Variants of a minibinder against nucleoside 2-deoxyribosyltransferase

The target was nucleoside 2-deoxyribosyltransferase from Candidatus Saccharibacteria.

Target sequence: MIIKTPVSSNQDLTPDIFLAGGVTYSPNWQKEALEMLAGTDLVVANPRRDEIISAIGETARQQIIWEFENLKSAKVVLFWFPNAETIITFLELGKELARKSNIVVGVDPDYNRRFDIETQVHLELPRAVVYTTLDETVRVAAELCGEEL

Starting binder sequence: SKLEEEIRELIEELEELQEELEELMEELAGYPEDEEVEEFRDMVEDVFEHVERFFKNPRWKRNPARYKKQLEAYIDAVEQIIRFGRRAKAAL

The predicted pose of the binder on its target:
């Protein structure tokens, strides 16, 4: 597995999976997802940094650009909605649904806006499944990239 | 319960960390045009707003395990913001 981050040296690599979902003020679900993918040959884009960044300034601009480019290029976009609020993840989901991207969506059953996520996904993709565990969400994303976990 | 006691301890820890942030904000108040100080102030204002909304929302208390996890996430974030602020101060 190769991890691509906003600060890594491998920016020329195209992600197989982009990990979309809560970062600031949320549990580090990205770490759990990466542990599951560790035995694969996949390139995984992880937007979570080791340290928090400001929502303003040049670092924030570079983060937004990096996310924009890697969401667009990724073969699969994995959305996980932990039990934390994030306006940006909803924006990204709406954009990827409109682009008809190859997405996998999971939501923590205790997430207070779970019904919105499930309903929006169903309206745009009537046959899609919205998963309720991170494990299942990650396994499906890896399968779409030709890996069996 | 043990979970309720752990939650009370985490709330106290978060409050103490927020006091540290307030003190650091006062120490940096004399440098409003410094880029890192501006970024620090933005981070503090954002986390204080989120923590305030979190404590005002009774829905979180319906699931104590989730409440505890969210408290831990805020504590981790505040600790990171404190470290950022101390580095910004040291660079002045």

All structures and binding outcomes described here were computed rather than measured.

The first variant, R53Y, replaced an arginine in binder helix 2 that grazed target E85. The change left predicted affinity about the same. The tyrosine only brushed target N112, and binder D42 gained a hydrogen bond to the target A55 backbone while binder N63 lost one to target D110. The starting sequence remained the working design.

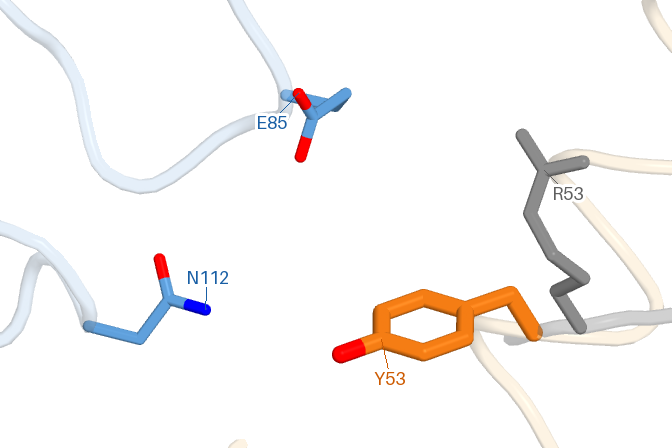
R53Y near target E85 and N112, with the old side chain gray, the new one orange and target residues blue. Here and below, any dashes link polar atoms that lie close in one sampled model; some don't hold up in repeat predictions, and the text doesn't count them.

E38V altered a helix 2 glutamate with no steady target contact. The variant kept its predicted affinity and was set aside. The valine just reached target I56, probably burying too little surface to matter.

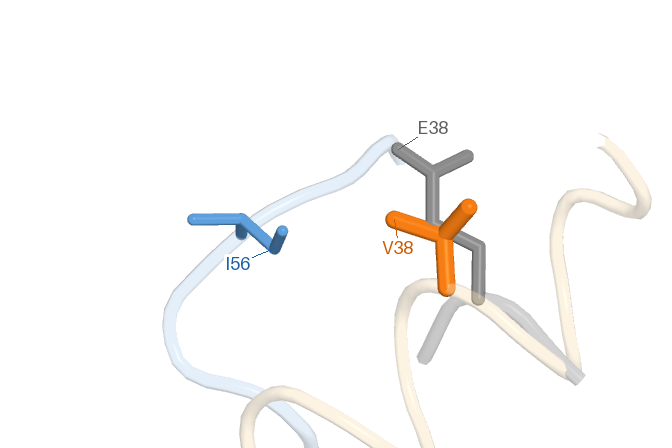
E38V beside target I56.

R53E reversed the binder's charge near target E85. Its predicted effect on binding was negligible, and R53 was retained. The glutamate made no lasting contact, which may have spared it repulsion, and binder R59 gained a hydrogen bond to the target D110 backbone.

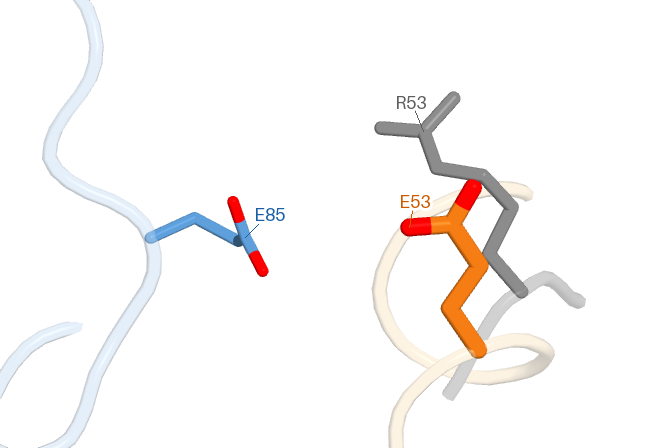
R53E with target E85.

N63E replaced a binder loop asparagine that hydrogen-bonded to target D110. This left modelled affinity essentially unchanged. The bond gave way to neighboring negative charges, perhaps tolerated because water screened them. The change was not kept.

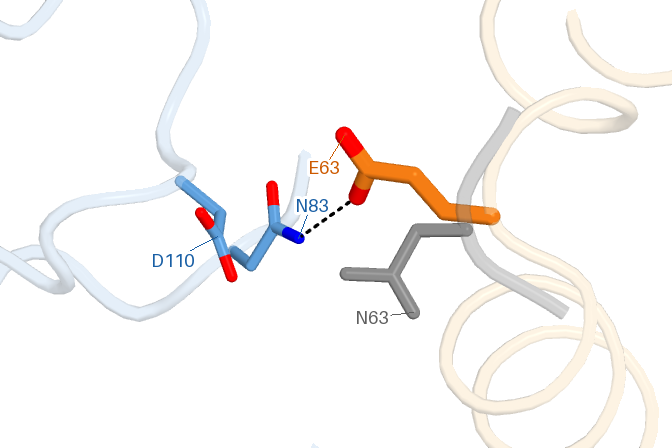
N63E with target N83 and D110.

E35Y put an aromatic ring at a helix 2 position with no regular partner on the target. The variant held its predicted affinity and was not adopted. The ring merely skimmed target G57 and E58, suggesting a position at the interface rim.

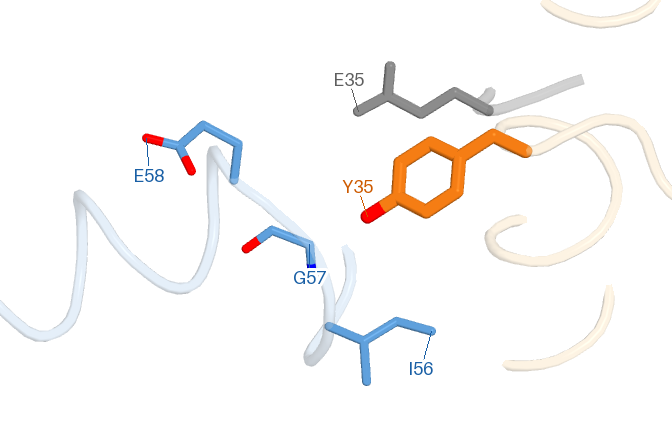
E35Y near target I56, G57 and E58.

R83K exchanged basic residues at a helix 4 site lacking steady target contact. The computed effect on binding was neutral, as seemed reasonable for a lysine that preserved the charge and likewise engaged nothing. R83 stayed.

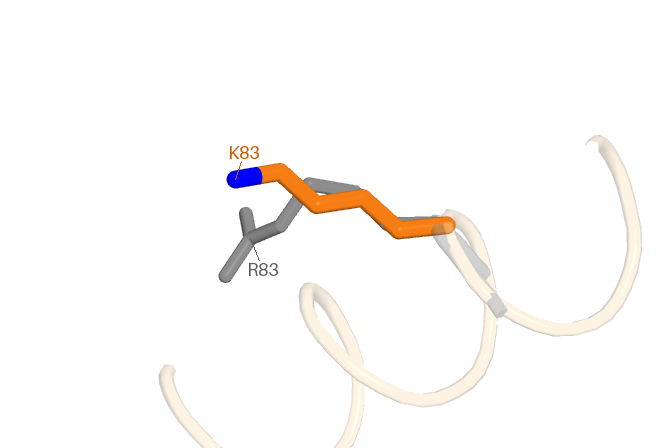
R83K, with no target residue close enough to draw.

D42V replaced a helix 2 aspartate that hydrogen-bonded to target S54 and lay against target I56. The change raised predicted affinity and entered the working design. Valine gave up the bond but still met I56, while binder E39 gained a backbone hydrogen bond with S54 and binder M43 reached target I52. A nonpolar side chain probably suited I56 better than a carboxylate, which is costly to remove from water.

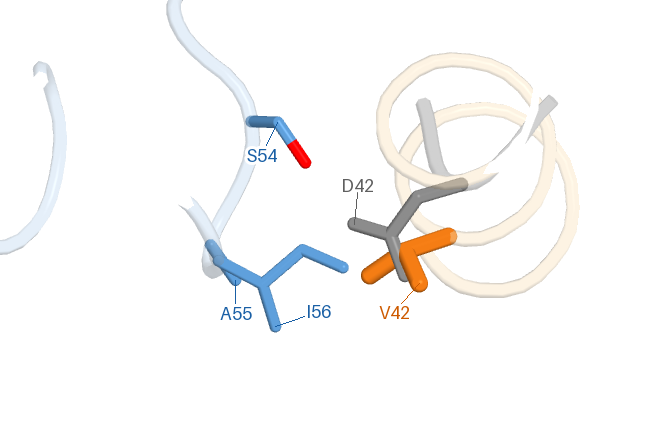
D42V with target S54, A55 and I56.

On the D42V background, Q70L removed a helix 4 glutamine that hydrogen-bonded to the target Y25 backbone. The variant retained its predicted affinity and was not carried forward. Leucine rested against target A84 instead, and binder R66 lost a salt bridge to target D110. New nonpolar contact may have offset the polar losses.

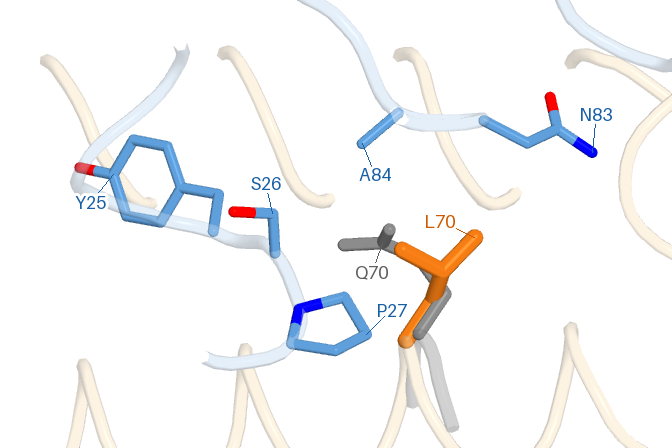
Q70L among target Y25, S26, P27, N83 and A84.

Q80I replaced a helix 4 glutamine that touched target E51 and I52 and hydrogen-bonded to the I52 backbone. Its predicted effect on binding was unfavorable, so Q80 stayed. Isoleucine touched both residues, but its side chain could not form the bond. Binder E38 and V42 also lost contact with target I56, although binder E39 rearranged its hydrogen bonds around target S54 and A55, and binder A73 reached target P27. The glutamine's bond plausibly helped hold the I52 loop against the binder.

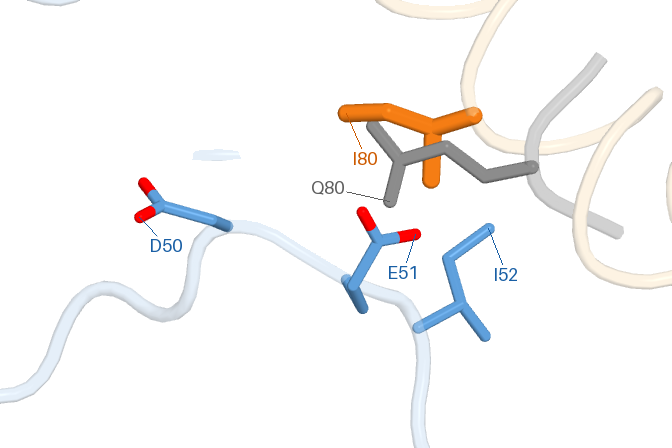
Q80I with target D50, E51 and I52.

V47F enlarged a helix 2 residue that met target Y25 through packing and a backbone hydrogen bond. This left expected affinity about level, and V47 was kept. Phenylalanine made the same interactions, so its extra bulk apparently added nothing useful.

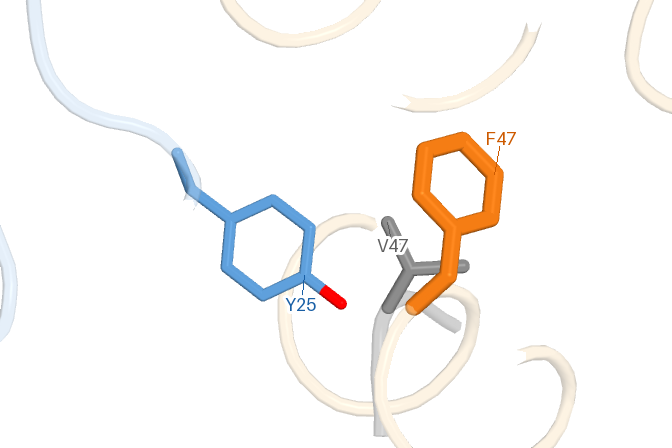
V47F beside target Y25.

W60P replaced a helix 3 tryptophan that had touched target N83 in the starting model but had no steady contact in the working design. The variant maintained its predicted affinity and was set aside. Proline found no partner either. Although it often disrupts helices, no penalty was evident here.

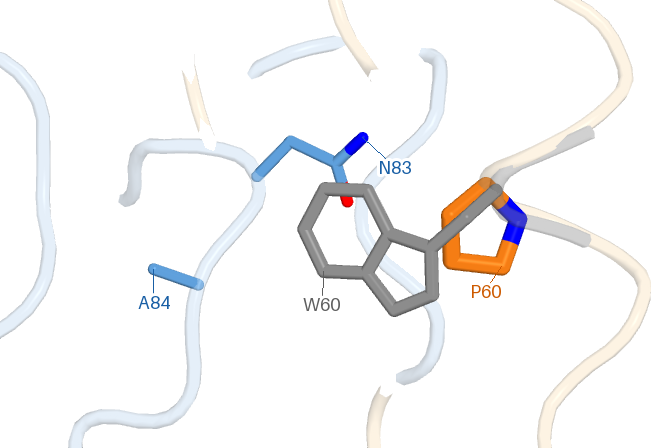
W60P near target N83 and A84.

R87M replaced the helix 4 arginine that formed a salt bridge with target E51. The modelled effect on binding was negligible, and R87 remained. Methionine made no stable contact, suggesting that the bridge contributed little, as is common for exposed ion pairs.

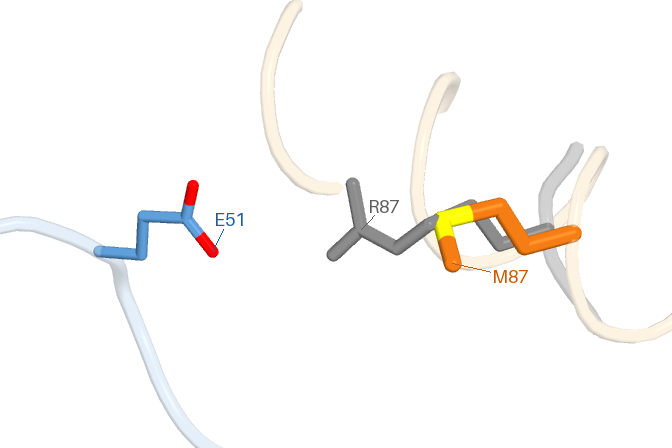
R87M with target E51.

M43F changed a helix 2 methionine lying across target I52, I53 and S54. Predicted affinity stayed about the same, and the change was dropped. Phenylalanine touched only I52, and binder E38 and V42 parted from target I56. In possible compensation, binder K69 gained a salt bridge to target E32, and binder E39 traded its backbone bond with S54 for new hydrogen bonds to target S54 and A55.

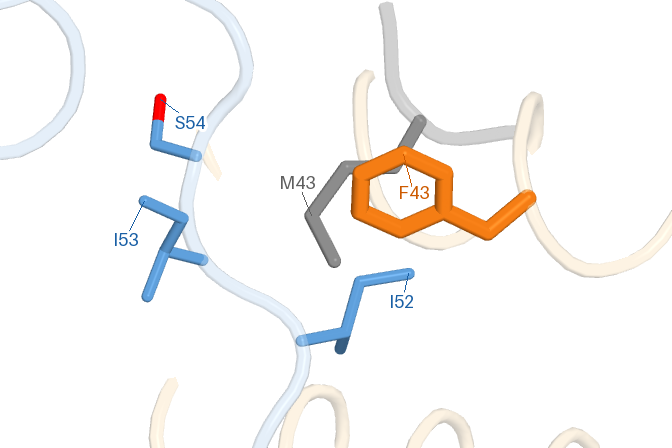
M43F with target I52, I53 and S54.

A73I enlarged a helix 4 alanine that sat against target S26. The variant gained predicted affinity, making D42V/A73I the working design. Isoleucine spanned target Y25, S26 and P27, and probably filled space that alanine had left open near the tyrosine and proline rings. This apparently outweighed the packing lost between binder D46 and target Y25, and between binder Q80 and target E51.

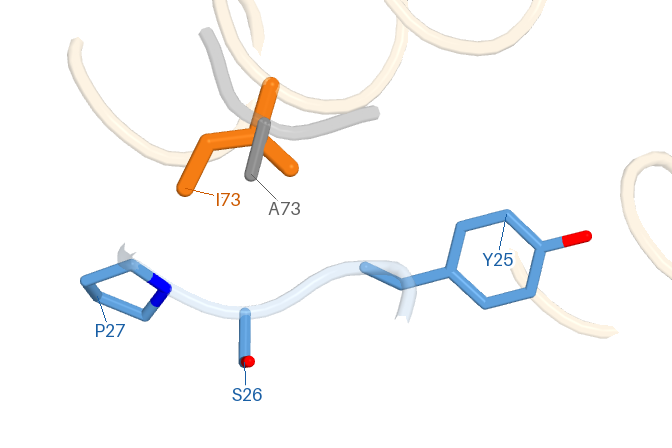
A73I with target Y25, S26 and P27.

Q70Y, made on D42V/A73I, again replaced the binder glutamine bonded to the target Y25 backbone. Its predicted effect on binding was neutral, and Q70 was retained. Tyrosine contacted target P27 and N83 and hydrogen-bonded to the N83 backbone. Binder K69 also reached P27, but binder V47 lost its backbone bond with Y25. As with leucine, gains and losses seemed to cancel.

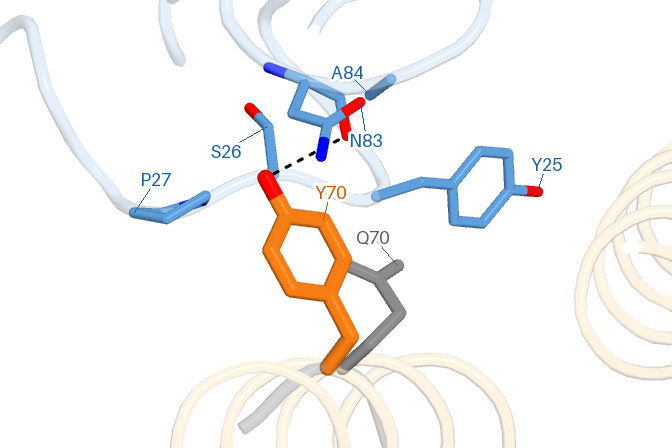
Q70Y among target Y25, S26, P27, N83 and A84.

D46F replaced the helix 2 aspartate that hydrogen-bonded to target Y25. The change lowered predicted affinity sharply and was rejected. The variant could not be placed reliably on the target, so its contacts were unknown. Phenylalanine cannot reproduce the aspartate's bond and may also have crowded Y25, but this variant alone could not separate the two effects.

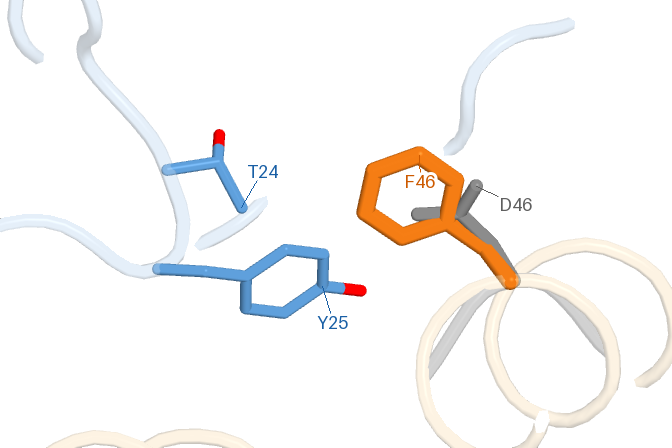
D46F laid onto the earlier design's pose, with target T24 and Y25.

The best design overall was D42V/A73I, which had a confidently modelled interface and was predicted to bind far better than the start.

Final binder sequence: SKLEEEIRELIEELEELQEELEELMEELAGYPEDEEVEEFRVMVEDVFEHVERFFKNPRWKRNPARYKKQLEIYIDAVEQIIRFGRRAKAAL

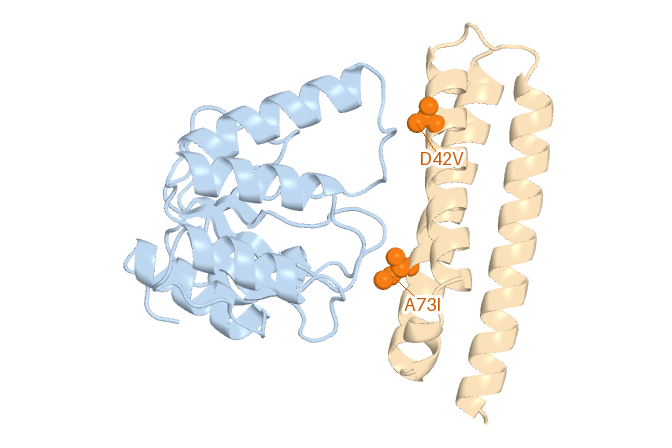
The final complex, with the target pale blue, the binder pale orange and the side chains changed by D42V/A73I as orange spheres.

Taken together, the predictions favored a binder whose helices 2 and 4 held two target loops. On one loop, binder V47, H50, I73, Y74 and A77 surrounded target Y25, with hydrogen bonds from binder D46 and Q70. On the other, binder E38, E39, V42, M43 and Q80 lined the target stretch from I52 to G57. The preferred side chains were branched and nonpolar at binder positions 42 and 73, facing target I56 and target Y25 to P27 respectively, and able to hydrogen-bond at 46 (aspartate) and 80 (glutamine).

The predictions argued against trading those two polar residues for hydrophobic ones, judging from isoleucine at 80 and especially phenylalanine at 46. Larger rings at binder positions 43 and 47, different partners for position 70, and the changes tried at the more peripheral positions 35, 38, 53, 60, 63, 83 and 87 were tolerated but brought no predicted benefit.